Reshaping a minibinder for a FinO-like protein

The target is a fertility inhibition FinO-like protein from Ancylothrix sp. D3o.

Target sequence: MYYNQKIDSVQKQEQLCSQAVSIQSNLFGESMATAGKLELTIKINEFPDDVKTVENNWKQFEVDCDGKIITITVKPKVFKKLEDAQANYPMWVAAIAGKMGEATPNGFVLAEPAIQVFEKKPKEPKSASEAVATPN

Starting binder sequence: NKEEELIERYSSIFIRKILEILEEAIEKASESGLPEKIKYFLEYMERLARNLVIGFREALESDEEEREEAMENIVDNITDSMKDTLEDIFNQ

Modelled complex:
């Protein structure tokens, strides 16, 4: 019963945030393009190279997204999700949602990253399983 | 079709779990007197919920017989992360 009101409230909040961004862009940009909300999701399936430990023992790494270098900084507890996946799963996917942050020379910082890591089970190909003698 | 049925079913399960987590978050915010933390938590939940789309896509690439288990695990994985974050936010 009341959960429908909570869902409607969340949807309205997202709508209001999008409207506020649009107004701000129009005021500062003159002849600005249509206002939009940039929602970013990054998908990786490899453990990051050159992970750095920064202030407060946070972990920082870079991801190459189609030629843009995205900098991601997360708490150690969050980074441990990637470490555990690398150690325990032969295949995995990490989904990294966030906001566009400060620009960098080759990309930008991903602001407020939320990382979830999923085990990826390989699809059992029928031909590999049943056709052991398949010649190359 | 079967893929639409799985998505609808596990999205409904996910929504029910989210509503329970939201109810708990409201209780903790009321008890702490820190309503600004609820906004941060809601924004975090929204970002994790977007990751559900990637999770479901990966689950549908599994063999048909494994898809239900994969989707259930993804829902639990995300909602467990939301519960952990809720505890972290309000235990400070």
């Amino acid at each position: 019963m009341y959960y429908n009101q909570k869902i409607d409230s969340v949807q309205k909040q997202e709508q209001l945030c999008s409207q506020a961004v649009s107004i701000q862009s129009n005021l500062f940009g003159e002849s600005m393009a249509t206002a939009g909300k940039l929602e970013l999701t990054i998908k990786i399936n490899e453990f990051p190279d050159d992970v750095k430990t920064v202030e407060n023992n946070w972990k920082q790494f870079e991801v190459d997204c189609d030629g843009k270098i995205i900098t991601i900084t997360v708490k150690p507890k969050v980074f441990k999700k990637l470490e555990d996946a690398q150690a325990n799963y032969p295949m995995w996917v990490a989904a990294i949602a966030g906001k566009m942050g400060e620009a960098t020379p080759n990309g930008f910082v991903l602001a407020e990253p939320a990382i979830q890591v999923f085990e990826k089970k390989p699809k059992e190909p029928k031909s590999a399983s049943e056709a052991v003698a398949t010649p190359n | 079709n079967k893929e639409e049925e799985l998505i609808e079913r596990y999205s409904s399960i996910f929504i029910r779990k989210i509503l329970e987590i939201l109810e708990e978050a409201i209780e903790k915010a009321s008890e702490s007197g820190l309503p600004e933390k609820i906004k941060y938590f809601l924004e975090y939940m929204e970002r994790l919920a977007r990751n559900l789309v990637i999770g479901f896509r990966e689950a549908l690439e599994s063999d048909e017989e494994e898809r239900e288990e994969a989707m259930e695990n993804i829902v639990d994985n995300i909602t467990d992360s939301m519960k952990d974050t809720l505890e972290d936010i309000f235990n400070q």

All structures here are computed, and each effect comes from comparing modelled interfaces rather than from measurement.

What happens on swapping the binder's isoleucine 54 to arginine and glutamate 58 to aspartate? The predicted effect is strongly negative. In the parent, the best design so far, Ile54 of helix 2 rests against the target's Thr41, Lys43 and Ala95, while Glu58 forms salt bridges with target Lys43 and Lys120. The variant has no reliable placement, perhaps because arginine repels the lysines and aspartate reaches them poorly.

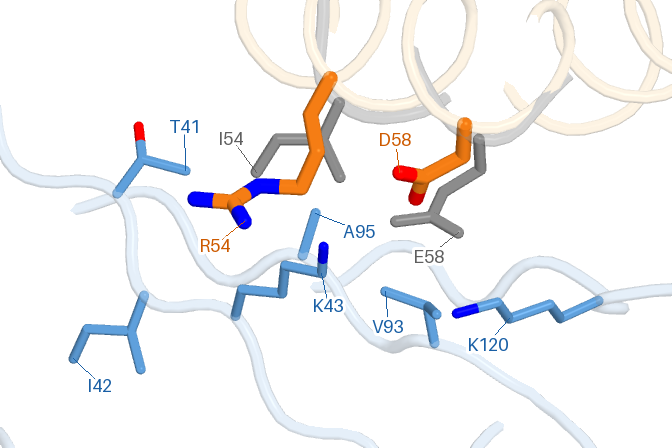
Isoleucine 54 to arginine and glutamate 58 to aspartate on the parent's pose, with old side chains gray, new ones orange and target residues, including Lys43 and Lys120, blue. Only one of the repeated predictions is pictured each time, with dashes for its possible hydrogen bonds; the discussion ignores those that don't recur across predictions.

How does arginine 50 to isoleucine fare? It is expected to hurt. The arginine, on helix 2, lies against target Glu39, whereas isoleucine only grazes target Thr41. A polar side chain may suit this acidic neighbor better.

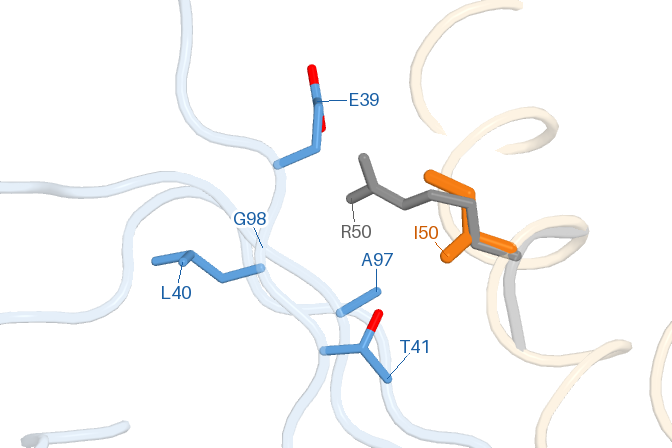
Arginine 50 to isoleucine, near target Glu39 and Thr41.

What about glutamate 43 to lysine, asparagine 51 to glycine and glutamate 58 to arginine? Together they are predicted to weaken binding greatly, and no dependable pose emerges. Glycine cannot replace Asn51's hydrogen bonds to the target backbone at Ala95 and Ala114, and Arg58 would face two target lysines. Either could outweigh ending the repulsion between binder Glu43 and target Glu112.

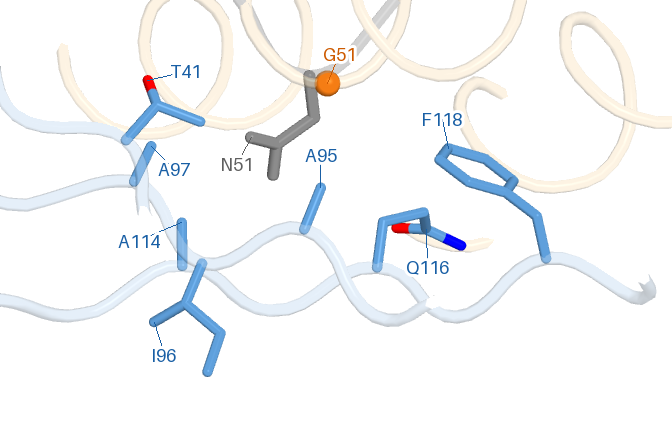
Asparagine 51 to glycine on the parent's pose, near target Ala95 and Ala114.

Does glutamate 46 to aspartate matter? The predicted effect is negligible. The shorter side chain on helix 2 still holds a negative charge near target Glu39, and the parent stays.

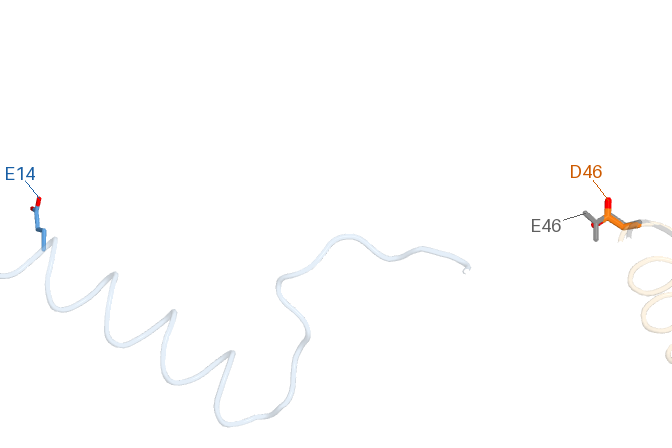
Glutamate 46 to aspartate, with target Glu14.

What follows from leucine 19 to phenylalanine with aspartate 63 to histidine? The modelled interaction hardly changes, so neither is kept. Position 19, on helix 1, has no lasting contact with the target. In the binder's loop, histidine trades a like-charge pairing and a backbone hydrogen bond with target Glu124 for packing against it, while binder Glu58 loses both salt bridges.

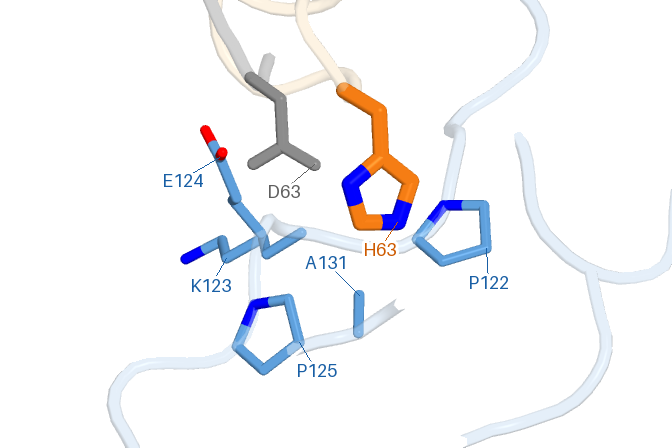
Aspartate 63 to histidine, near target Lys123 and Glu124.

How about serine 81 to asparagine, on helix 3? The calculation disfavors it. Serine hydrogen-bonds to target Lys81 and Gln116; asparagine keeps Gln116 but exchanges Lys81 for the backbone of target Ile115. Nearby, binder Asn77 loses contacts with target Gln116 and Val117, suggesting that the larger residue unsettles its neighbor.

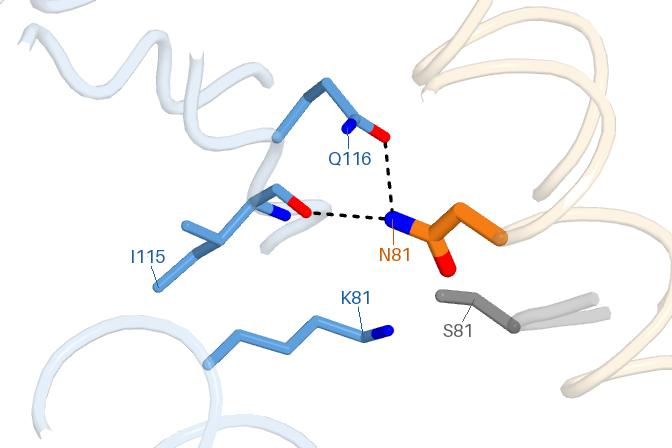
Serine 81 to asparagine, with target Lys81, Ile115 and Gln116.

What do leucine 48 to methionine and glutamate 58 to threonine do? They are expected to help, and this variant becomes the parent. Leucine touches target Ala114, and flexible methionine also reaches Gln116. Threonine gives up the salt bridges but stays against target Lys120, while binder Ile54 exchanges target Thr41 for Phe118. New packing may offset the lost charge pairs, though neither swap is tested alone.

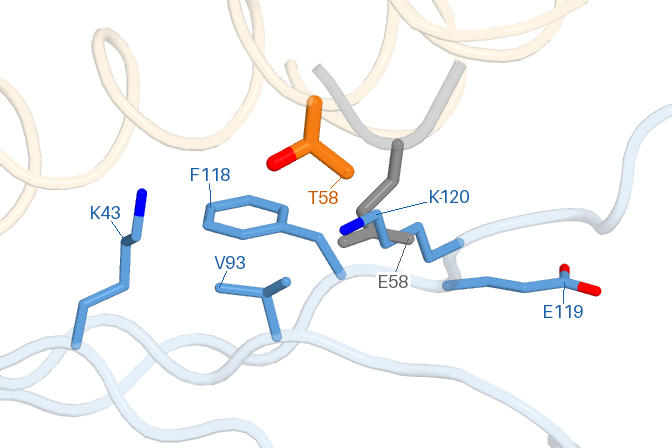
Glutamate 58 to threonine, near target Lys43, Val93 and Lys120.

What if threonine 58 to glutamate comes with aspartate 63 to glycine and asparagine 77 to leucine? The modelled interaction gets stronger, and all three carry forward. Glu58 again pairs with target Lys43 and Lys120 and touches Val93. Glycine removes an acid near target Glu124, and Leu77 brushes target Gln116, Val117 and Phe118, where asparagine only grazed Gln116. Better charge matching is a plausible reason, but the credit cannot be divided.

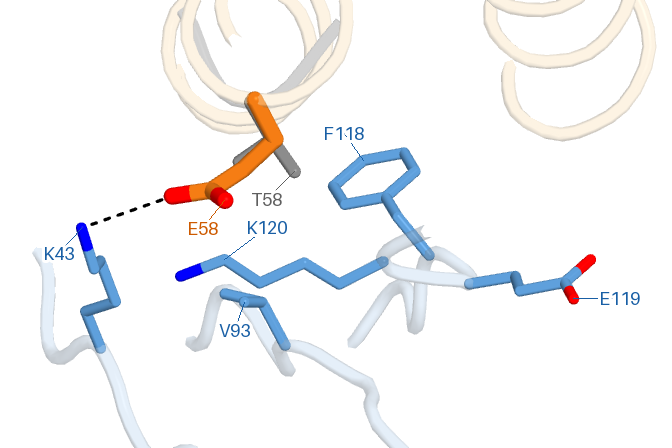
Threonine 58 to glutamate, near target Lys43, Val93 and Lys120.

Where do arginine 47 to aspartate and arginine 50 to histidine lead? They are expected to hurt badly, leaving no trustworthy pose. In the parent, Arg47 of helix 2 lies across target Ala97, Gly98 and Ala114 and pairs with Glu112, while binder Arg50 pairs with target Glu39. Losing both attractions and adding an acid probably suits this patch poorly.

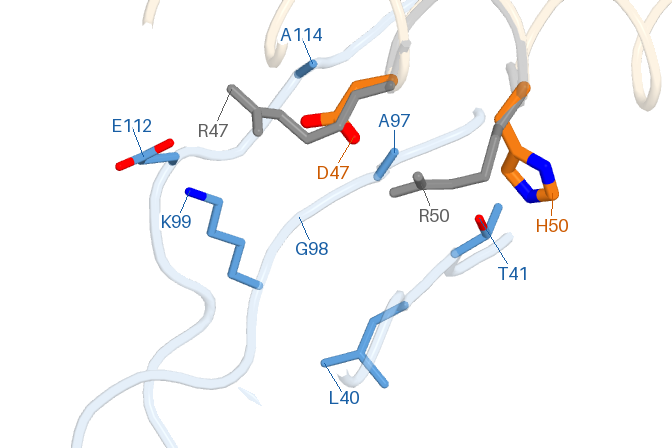
Arginine 47 to aspartate and arginine 50 to histidine on the parent's pose, near target Ala97 and Glu112.

What comes of glutamate 46 to tryptophan plus isoleucine 54 to tyrosine? The calculation strongly disfavors the pair, and the binder's placement becomes uncertain. Tryptophan removes a like charge beside target Glu39, but tyrosine may be too bulky for isoleucine's place against target Thr41, Lys43 and Ala95. Either ring could be responsible.

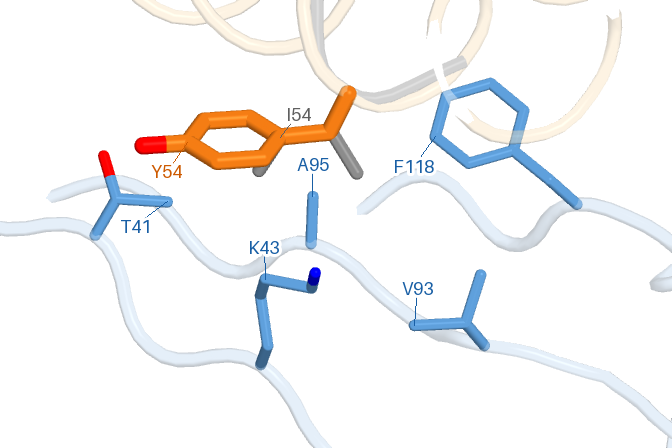
Isoleucine 54 to tyrosine, near target Thr41, Lys43 and Ala95.

How do glutamate 46 to glutamine, arginine 50 to asparagine and arginine 67 to methionine combine? Predicted binding is about level, and the parent stays. Gln46 ends a repulsion with target Glu39, while Asn50 gives up the salt bridge to that same residue, so the two may cancel. Binder position 67 makes no consistent contact either way.

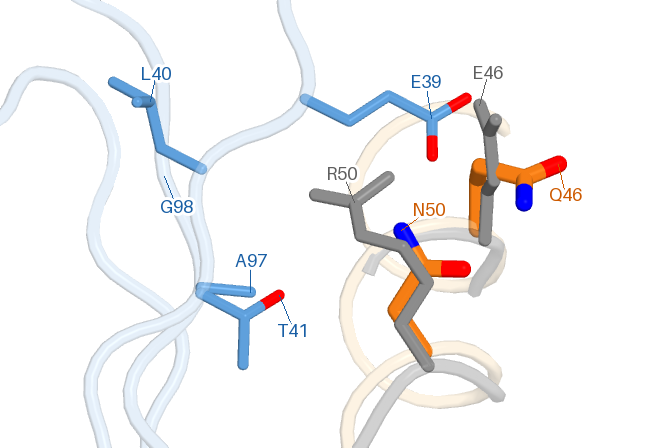
Arginine 50 to asparagine and glutamate 46 to glutamine, near target Glu39 and Thr41.

What about glycine 55 to threonine, glutamate 58 to isoleucine and glutamate 66 to tyrosine? The modelled interaction gets far weaker, with no settled pose. The parent's Gly55 and Glu66 lightly touch target Phe118 and Lys121, respectively. Threonine might crowd that ring, and isoleucine offers target Lys43 and Lys120 no polar group, but no cause is isolated.

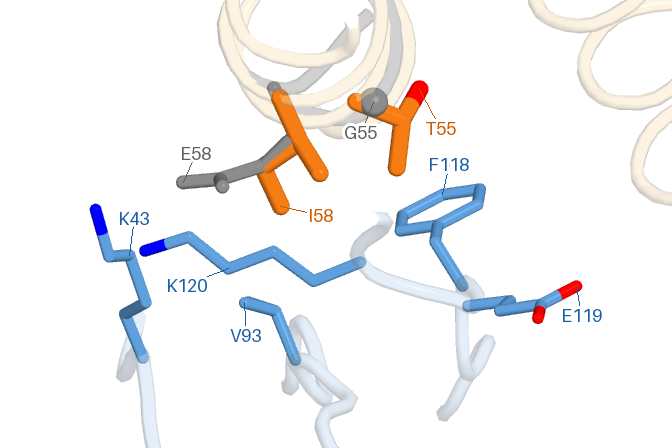
Glutamate 58 to isoleucine and glycine 55 to threonine on the parent's pose, near target Phe118 and Lys120.

What does glutamate 66 to valine do alone? Its predicted effect is large and negative, and the binder cannot be placed reliably. Glutamate's faint contact with target Lys121 hardly explains this. Valine branches close to the backbone and may disturb the start of helix 3.

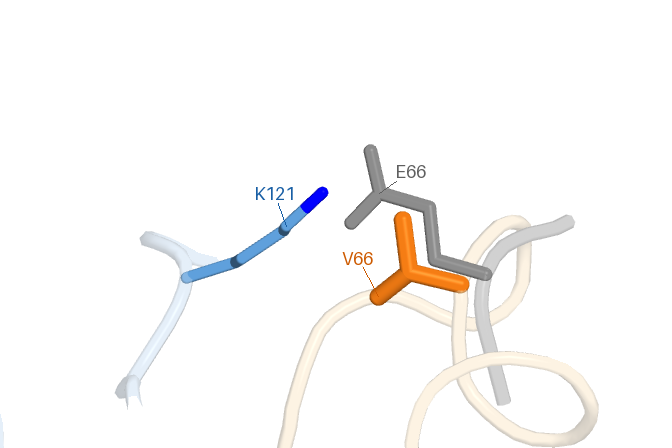
Glutamate 66 to valine on the parent's pose, with target Lys121.

And alanine 70 to leucine, a turn along that helix? It is predicted to strengthen binding and joins the parent. Alanine makes no lasting contact, whereas leucine reaches target Lys121, probably using the hydrocarbon part of the lysine as a packing surface. Binder Ser62 also gains a hydrogen bond to that lysine's backbone.

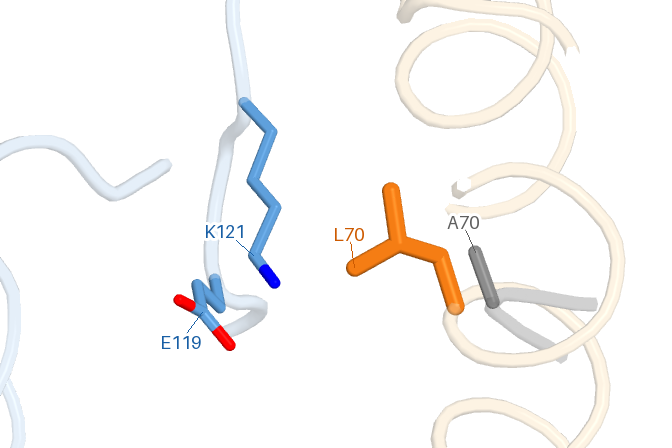
Alanine 70 to leucine, with target Glu119 and Lys121.

How do glutamate 66 to tyrosine and threonine 85 to glutamate fare? The calculation favors them, and both are kept. Glu66 now rests on target Lys121, and tyrosine covers Pro122 as well, while binder Gly63 and Glu64 gain backbone hydrogen bonds to target Pro122 and Glu124. Binder position 85 goes from no regular contact to skimming target Lys75. The contacts point toward the ring, although no variant separates the swaps.

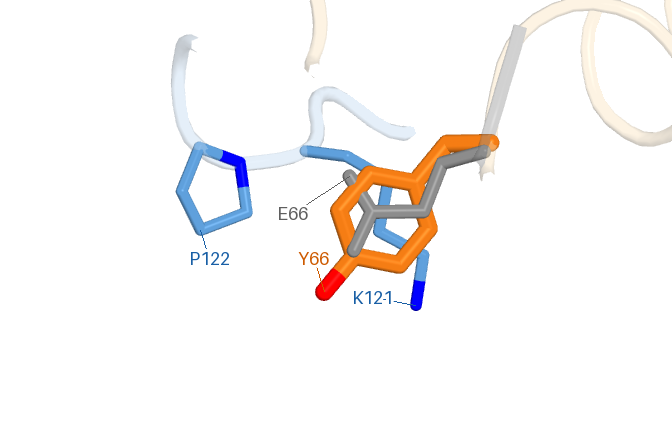
Glutamate 66 to tyrosine, with target Lys121 and Pro122.

Does tyrosine 66 to phenylalanine make a difference? The predicted effect is about neutral, so tyrosine stays. Both rings lie against target Lys121 and Pro122, suggesting that the hydroxyl adds little.

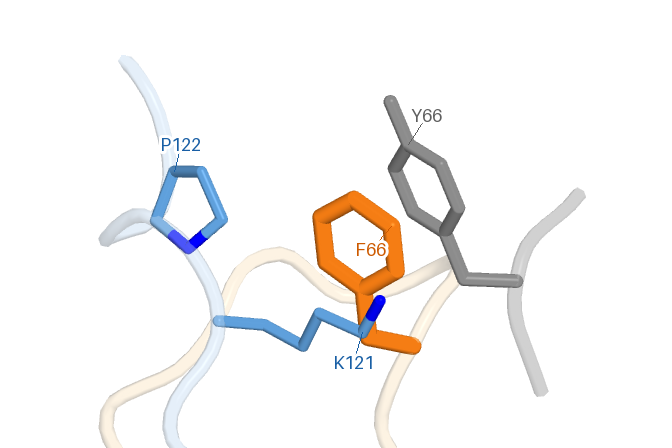
Tyrosine 66 to phenylalanine, with target Lys121 and Pro122.

What of aspartate 84 to glutamate? Modelled binding is essentially unchanged, and the swap is not kept. Either acid on helix 3 forms a salt bridge with target Lys77, so length seems unimportant here.

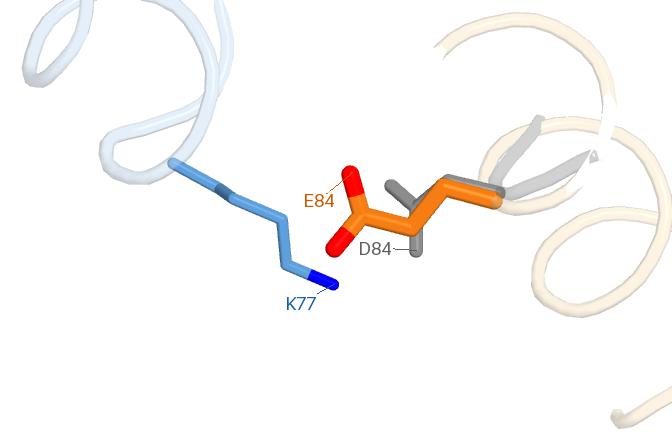
Aspartate 84 to glutamate, with target Lys77.

The best design carries Met48, Gly63, Tyr66, Leu70, Leu77 and Glu85, and the calculation favors it far above the start.

Final binder sequence: NKEEELIERYSSIFIRKILEILEEAIEKASESGLPEKIKYFLEYMERMARNLVIGFREALESGEEYREELMENIVDLITDSMKDELEDIFNQ

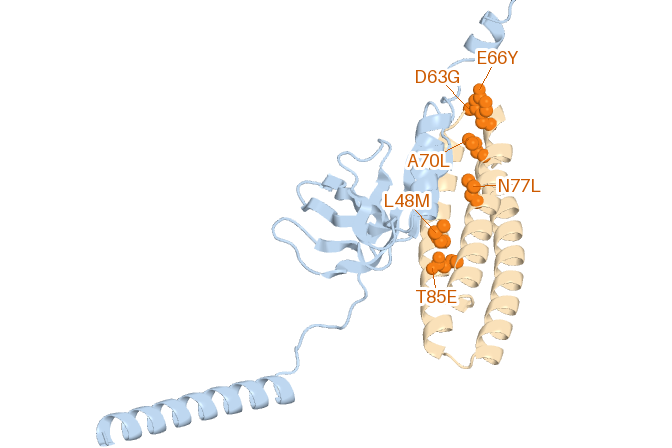
The final complex, with the target pale blue, the binder pale orange and side chains that differ from the start as orange spheres.

The predictions favor a binder whose helix 2 matches the target's strands in shape and charge. Binder Arg47 and Arg50 face target Glu112 and Glu39, binder Asn51 bonds to the target backbone, and binder Met48 and Ile54 supply nonpolar packing. Glutamate at 58 suits target Lys43 and Lys120, though threonine is tolerated alongside Met48.

On helix 3, they favor an aromatic ring at 66 over target Lys121 and Pro122, leucine at 70 against the same lysine, and small, polar serine at 81. The best model also sets binder Ile74, Leu77 and Ile78 on the patch formed by target Gln116 and Phe118, with acids at 84 and 88 beside target Lys77. Single swaps argue against isoleucine at 50, valine at 66 and asparagine at 81. Combined swaps warn, less certainly, against an acid at 47, glycine at 51, bulky residues at 54, threonine at 55, and aspartate, arginine or isoleucine at 58.